Researcher: The target is a heavy-metal-associated domain-containing protein from Comamonadaceae: MSTTKTLYQIDNMDCSSEEAQIRGRLGKLTGVRDLSFDLKQRKLTVEHDVDALAAIEAALREIGMNAKRT

The starting antibody Fv, numbered sequentially along each chain, is: VH: QVQLVESGGGLVKPGGSLRLSCAASGFTFEDFKMNWVRQAPGKGLEWVGRIHSGDDGTTTDHAAPVKGRFAISRDDSENTLYLQMNSLKTEDTAVYYCTTKYFEDLGPFILITYVWGQGTMVTVSS VL: DIQMTQSPSSLSASVGDRVTITCRAGQSVGVALNWYQQKPGKAPKLLIYAASRLQSGVPSRFSGSGSGTDFTLTISSLQREDFATYYCQQYNRWWSFGGGTKVEIK

This is the structural model for those sequences.
Amino acid sequence: MSTTKTLYQIDNMDCSSEEAQIRGRLGKLTGVRDLSFDLKQRKLTVEHDVDALAAIEAALREIGMNAKRT
Amino acid sequence: QVQLVESGGGLVKPGGSLRLSCAASGFTFEDFKMNWVRQAPGKGLEWVGRIHSGDDGTTTDHAAPVKGRFAISRDDSENTLYLQMNSLKTEDTAVYYCTTKYFEDLGPFILITYVWGQGTMVTVSS
Amino acid sequence: DIQMTQSPSSLSASVGDRVTITCRAGQSVGVALNWYQQKPGKAPKLLIYAASRLQSGVPSRFSGSGSGTDFTLTISSLQREDFATYYCQQYNRWWSFGGGTKVEIK
């Protein structure tokens, strides 16, 4: 399956507690390969199968994370 | 059971100081950012400030009306959150709550809730 | 600081009524919005998180909708235990609360 990286700005992710929530939720999704966090800049990079994008964004909304693709 | 209990409220004169405590139990306190929220008698809820968790547990943010007068700290070894209140004013009269967004990884999903203490009353009056 | 404007400030209703409470954010908060119920002398109780997610143990007559700046809490059929004050709260940038809506018995 083709993979890609998507970069998100998440303004309400500002400490390790949000990182833990996101790891716990996205780590359960099929097609998520890797997660990389920059808490200081509030950025998340997701390496994922191309067809997993919608599920990732829905999951982020489910836990109340406001993710904007950059 | 996850629990937060505030203490240290009381009567204080304007210009005085008071320190509130919030004792946490039933969860790994050091993993959670913590908030103070107050409610003046007959009024709505007002955020006071927060302190980060984990590797940045010294970072705090405060609402404008209390900035420079209030300080938030935590002692992770004692599972305790603090609010140091200085230069108190009559408009600081309120019930003070500690609260946190609690989450728990239950395997197939993440449980999310908000945990509140019962509050402690601070009265600033001549 | 994201200002939260909640309306109405109070309303009177009867058991069985449909009740709608609205909350408007001064700038977008996306889905980072909670609804609380508070009864006199008690701490707030979470009803809805992430704008529309019903908290465990909260009756299904409560629902939340909206995203961005406009949000609604609905009680589909008001019960005696629902007479309380309701608050919205954003957590996109720090926290801030709406002014509250007191739901009173008619």

Modeller: All structures and binding outcomes here are predictions, with no measurements behind them.

Researcher: The first trial combines heavy-chain Asp56→Ser with light-chain Val31→Tyr and Tyr91→Phe. What happens?

Modeller: Val31 touches target Arg61, Gly64 and Asn66; the other two contribute little contact. The variant ranks higher and becomes the reference. Light-chain Tyr31 lies against target Arg61, plausibly a good partner for a ring, though no mutation earns individual credit.

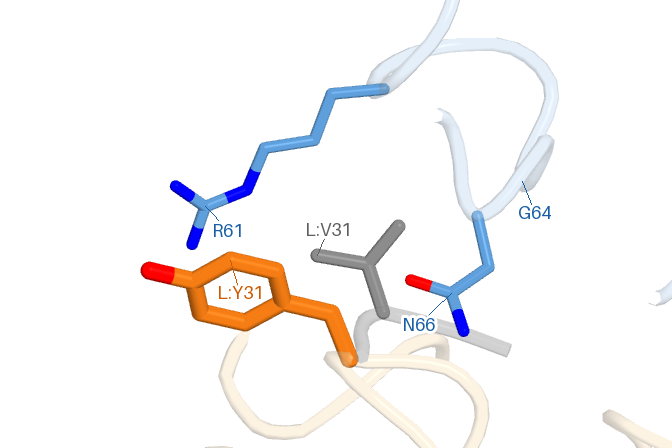
Light-chain Val31→Tyr, old side chain gray and new orange, with target Arg61, Gly64 and Asn66 in blue. Only one of the repeated predictions is pictured each time, with dashes for its possible hydrogen bonds; the text follows the consensus of the predictions, so the two can differ.

Researcher: What about heavy-chain Asp31→Thr and Arg50→Leu with light-chain Gly30→Asp?

Modeller: Arg50 forms a salt bridge with target Asp14, while Asp31 and Gly30 graze target Ser17 and Asn66, respectively. A much weaker binder is expected. Heavy-chain Thr31 gains hydrogen bonds to Ser17, but leucine cannot pair with Asp14, which probably matters more.

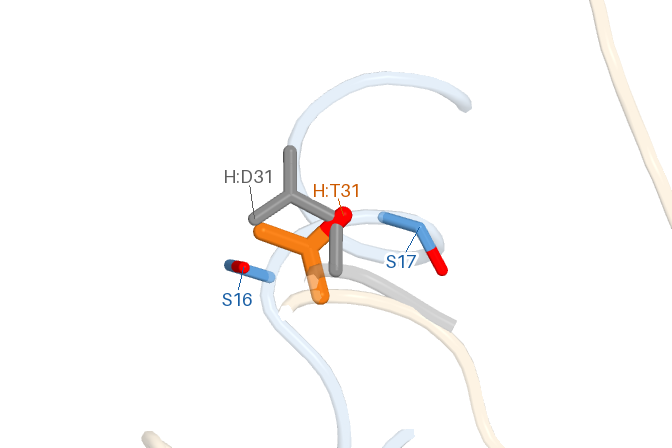
Heavy-chain Asp31→Thr near target Ser16 and Ser17, with the old binder overlaid on the new pose.

Researcher: And heavy-chain Thr58→Tyr and Ile112→Val with light-chain Val29→Ile?

Modeller: Thr58 has no stable contact, Ile112 rests on target Ile63, and Val29's backbone hydrogen-bonds to target Asn66. This ranks lower. Both contacts disappear, the shorter valine perhaps failing to reach Ile63.

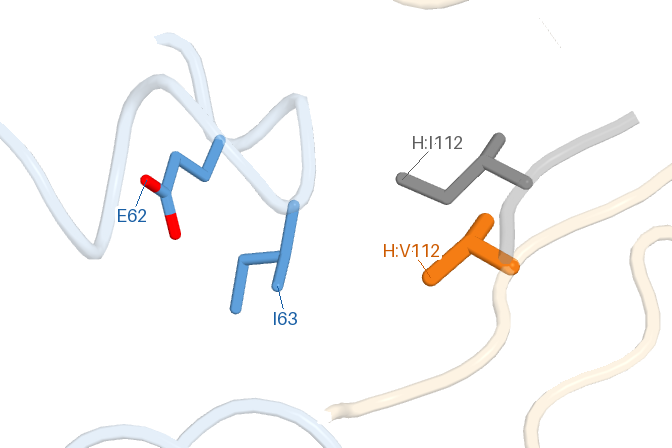
Heavy-chain Ile112→Val beside target Glu62 and Ile63.

Researcher: How do heavy-chain Ile110→Thr and light-chain Ala32→Val and Tyr49→Leu fare?

Modeller: Ile110 touches target Arg25, Glu62 and Ile63, Ala32 grazes target Asn12 and Asn66, and Tyr49 meets target Ile63 and Gly64. The ranking is essentially unchanged, so the reference stays. Thr110 and Leu49 lose contact, while light-chain Val32 packs against Asn66, possibly compensating.

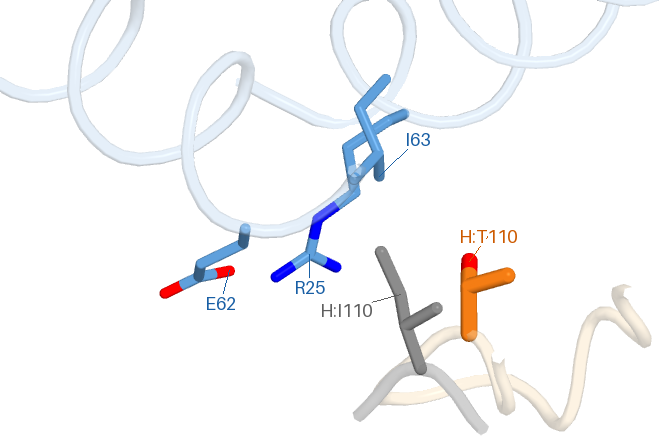
Heavy-chain Ile110→Thr with target Arg25, Glu62 and Ile63.

Researcher: What of heavy-chain Arg50→Lys with light-chain Asn92→Leu?

Modeller: Arg50 pairs with target Asp14, and Asn92 hydrogen-bonds to target Asn66. The design ranks lower. Lysine keeps the salt bridge, and leucine contacts target Asp11, Asn12 and Asn66. Losing the amide's hydrogen bond or arginine's geometry may outweigh the added packing.

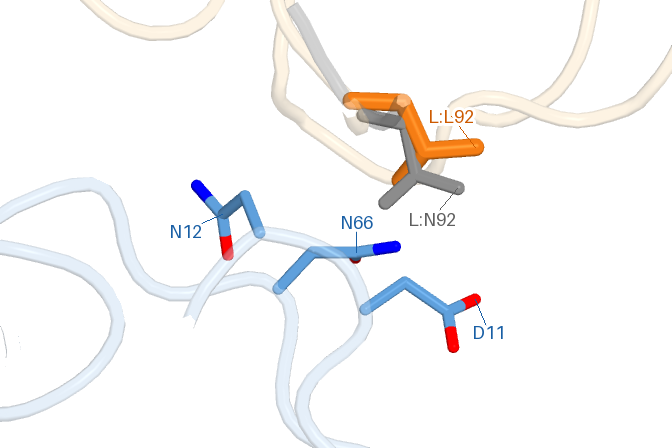
Light-chain Asn92→Leu with target Asp11, Asn12 and Asn66.

Researcher: Suppose the light chain takes Phe91→Tyr and Asn92→Ser?

Modeller: Phe91 brushes target Asn12 and Gly64, beside Asn92's bond to target Asn66. This is expected to be a much weaker binder. Yet serine keeps that bond and tyrosine packs against Gly64, so the local contacts don't explain the drop.

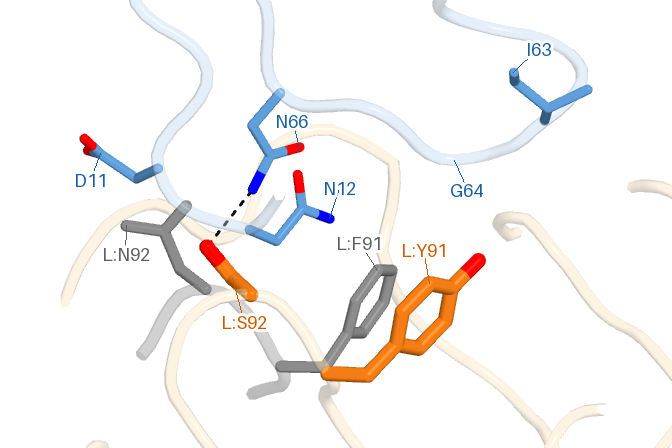
Light-chain Asn92→Ser and Phe91→Tyr with target Asp11, Asn12, Ile63, Gly64 and Asn66.

Researcher: And light-chain Gly30→Tyr, Arg53→Trp and Trp94→Tyr?

Modeller: The originals only skim target Asn66, Glu62 and Asp14, respectively. The result ranks far lower. Tyr30 reaches target Asn66 and Lys68, and Trp53 leans on Glu62, but other contacts with target Arg25, Ile63 and Gly64 go. The added bulk may unsettle the fit.

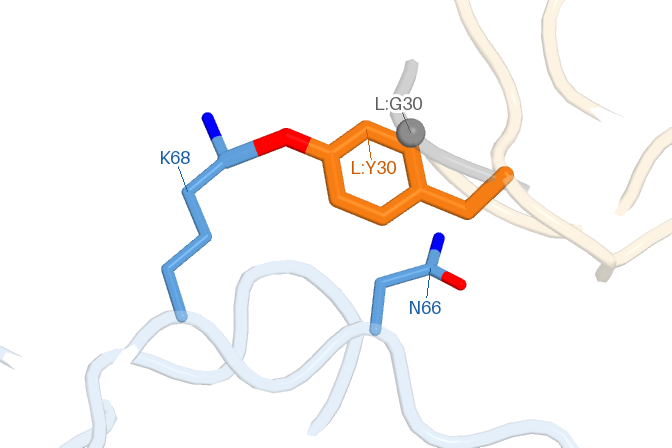
Light-chain Gly30→Tyr beside target Asn66 and Lys68.

Researcher: What follows from heavy-chain Phe103→Gly and Phe109→Gly with light-chain Ser52→Thr?

Modeller: Phe103 covers target Gln21 and Ile63; Phe109 and Ser52 graze target Arg25 and Arg61. A weaker binder is predicted. None of the replacements holds a contact, and the glycines probably loosen CDR-H3 as well as removing packing surface.

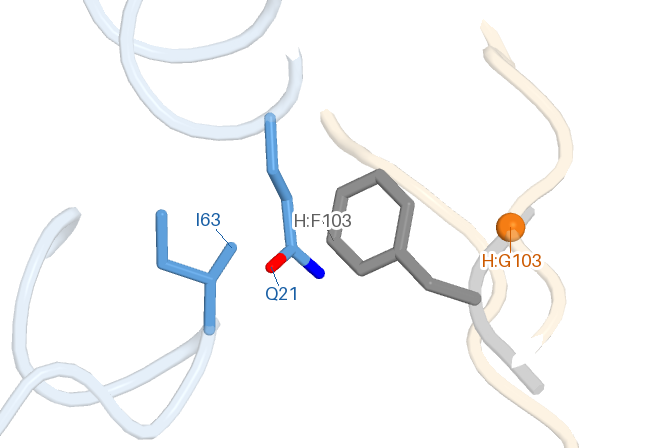
Heavy-chain Phe103→Gly with target Gln21 and Ile63.

Researcher: How about heavy-chain Asp105→Tyr with light-chain Ser28→Val?

Modeller: Asp105 forms salt bridges with target Arg25 and Lys28, while Ser28 skims target Lys68. This ranks about level and is not kept. Val28 makes no stable contact, but Tyr105 lies on target Gly24 and Arg25 and hydrogen-bonds to target Gln21's backbone, perhaps offsetting the lost charge pairing.

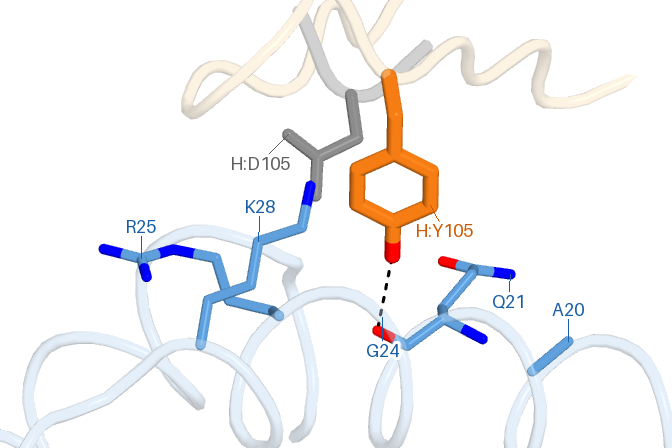
Heavy-chain Asp105→Tyr with target Ala20, Gln21, Gly24, Arg25 and Lys28.

Researcher: And heavy-chain Arg50→Gln with light-chain Gly30→Phe and Phe91→Tyr?

Modeller: Arg50 pairs with target Asp14; the other two touch only lightly. The combination ranks lower. The new rings meet target Asn66 and Gly64, but neutral glutamine hardly reaches Asp14, a likely cost.

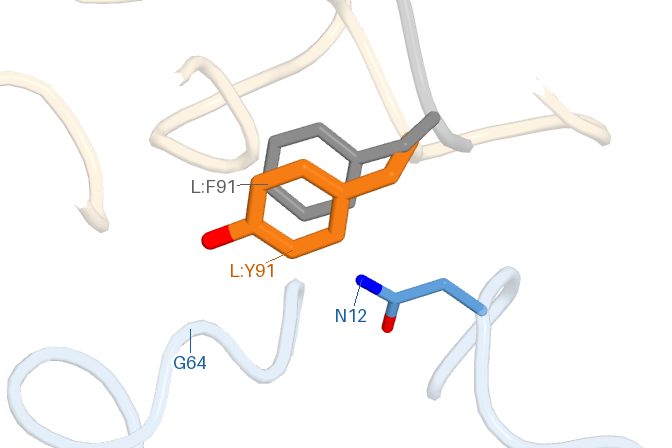
Light-chain Phe91→Tyr beside target Asn12 and Gly64.

Researcher: What do heavy-chain Asp31→Glu and Asp105→Arg do with light-chain Phe91→Pro?

Modeller: Asp105 bridges to target Arg25 and Lys28, while Asp31 and Phe91 make glancing contacts. The variant is expected to be a weaker binder. Arg105 hydrogen-bonds to target Gly24's backbone but brings positive charge to a positive patch. Proline may also distort CDR-L3.

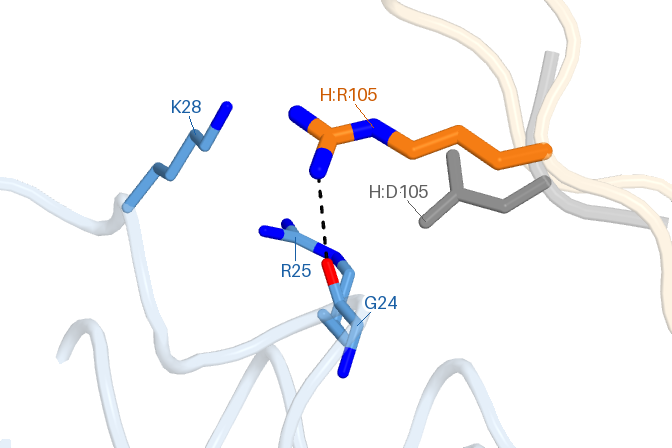
Heavy-chain Asp105→Arg with target Gly24, Arg25 and Lys28.

Researcher: What about heavy-chain Phe103→Met with light-chain Phe91→Leu and Asn92→Leu?

Modeller: Phe103 sits on target Gln21 and Ile63, Phe91 brushes target Asn12 and Gly64, and Asn92 bonds to target Asn66. This ranks lower. Methionine keeps both partners, while Leu92 trades Asn66 for target Asp11 and Asn12. The missing rings or amide could be responsible.

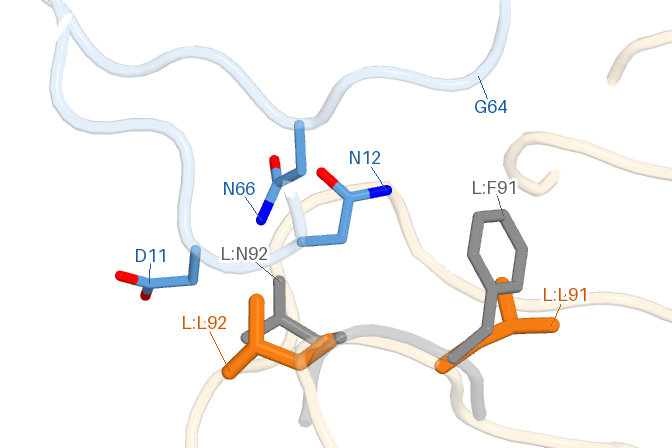
Light-chain Asn92→Leu and Phe91→Leu with target Asp11, Asn12, Gly64 and Asn66.

Researcher: And heavy-chain Phe32→His with His52→Leu?

Modeller: Phe32 has no stable contact, and His52 rests on target Cys15. The pair is expected to give a stronger binder and becomes the reference. His32 still makes no lasting contact, whereas Leu52 covers both target Asp14 and Cys15, suggesting a better fit against that loop, though the mutations are not tested separately.

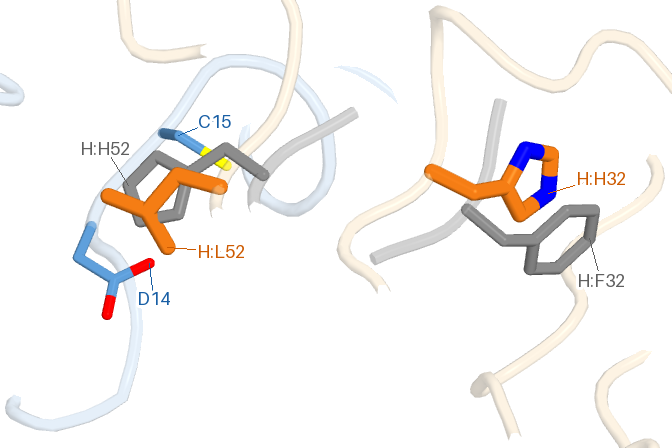
Heavy-chain His52→Leu and Phe32→His with target Asp14 and Cys15.

Researcher: How does heavy-chain Leu52→Val with light-chain Tyr31→Glu compare?

Modeller: Leu52 spans target Asp14 and Cys15, and Tyr31 both packs against and hydrogen-bonds to target Arg61. The design ranks lower. Valine retains only Cys15, and glutamate forms a salt bridge with Arg61. Surface coverage may matter more here than an added charge pair.

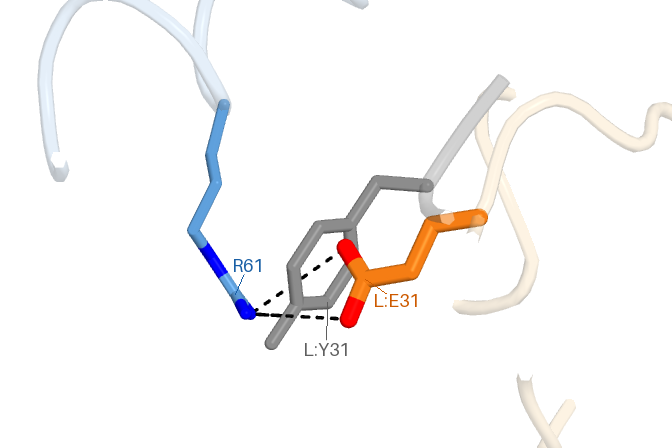
Light-chain Tyr31→Glu beside target Arg61.

Researcher: What does light-chain Ala32→Thr do?

Modeller: Ala32 skims target Asn12 and Gly64. The variant ranks higher and becomes the reference. Threonine packs against target Asn66, while heavy-chain Ile110 gains target Ile63 and light-chain Tyr49 hydrogen-bonds to Gly64's backbone. This lone mutation earns the credit, probably by filling a small gap.

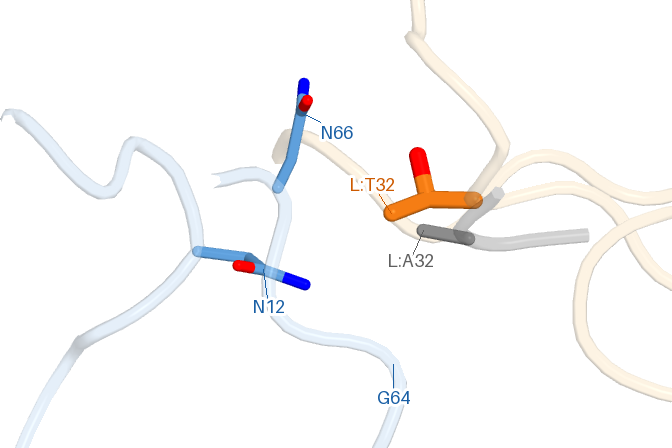
Light-chain Ala32→Thr with target Asn12, Gly64 and Asn66.

Researcher: Which design is best overall?

Modeller: That reference, which is expected to be a much stronger binder than the start. It carries heavy-chain Phe32→His, His52→Leu and Asp56→Ser, plus light-chain Val31→Tyr, Ala32→Thr and Tyr91→Phe: VH: QVQLVESGGGLVKPGGSLRLSCAASGFTFEDHKMNWVRQAPGKGLEWVGRILSGDSGTTTDHAAPVKGRFAISRDDSENTLYLQMNSLKTEDTAVYYCTTKYFEDLGPFILITYVWGQGTMVTVSS VL: DIQMTQSPSSLSASVGDRVTITCRAGQSVGYTLNWYQQKPGKAPKLLIYAASRLQSGVPSRFSGSGSGTDFTLTISSLQREDFATYYCQQFNRWWSFGGGTKVEIK

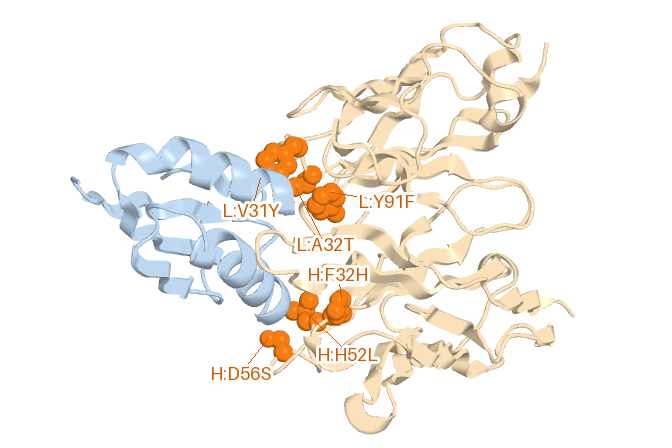
The final complex, target pale blue and binder pale orange, with side chains that differ from the start as orange spheres.

Researcher: So what does this target want from a binder?

Modeller: In the heavy chain, the predictions favor positive Arg50 at target Asp14, alongside the unvaried Lys33, and Leu52 over target Asp14 and Cys15. They also favor hydrophobic Phe103 and Ile112 against target Gln21 and Ile63. Position 105, facing target Arg25 and Lys28, accepts aspartate or tyrosine.

In the light chain, they favor aromatic Tyr31 on target Arg61, Phe91 by target Gly64, and compact, polar Thr32 and Asn92 at target Asn66.

They disfavor designs that replace heavy-chain Arg50, trim heavy-chain positions 52, 103 or 112, put arginine at heavy-chain 105, enlarge light-chain Gly30, or replace light-chain Phe91 or Asn92. Those warnings are tentative, because each comes from mutations made in combination.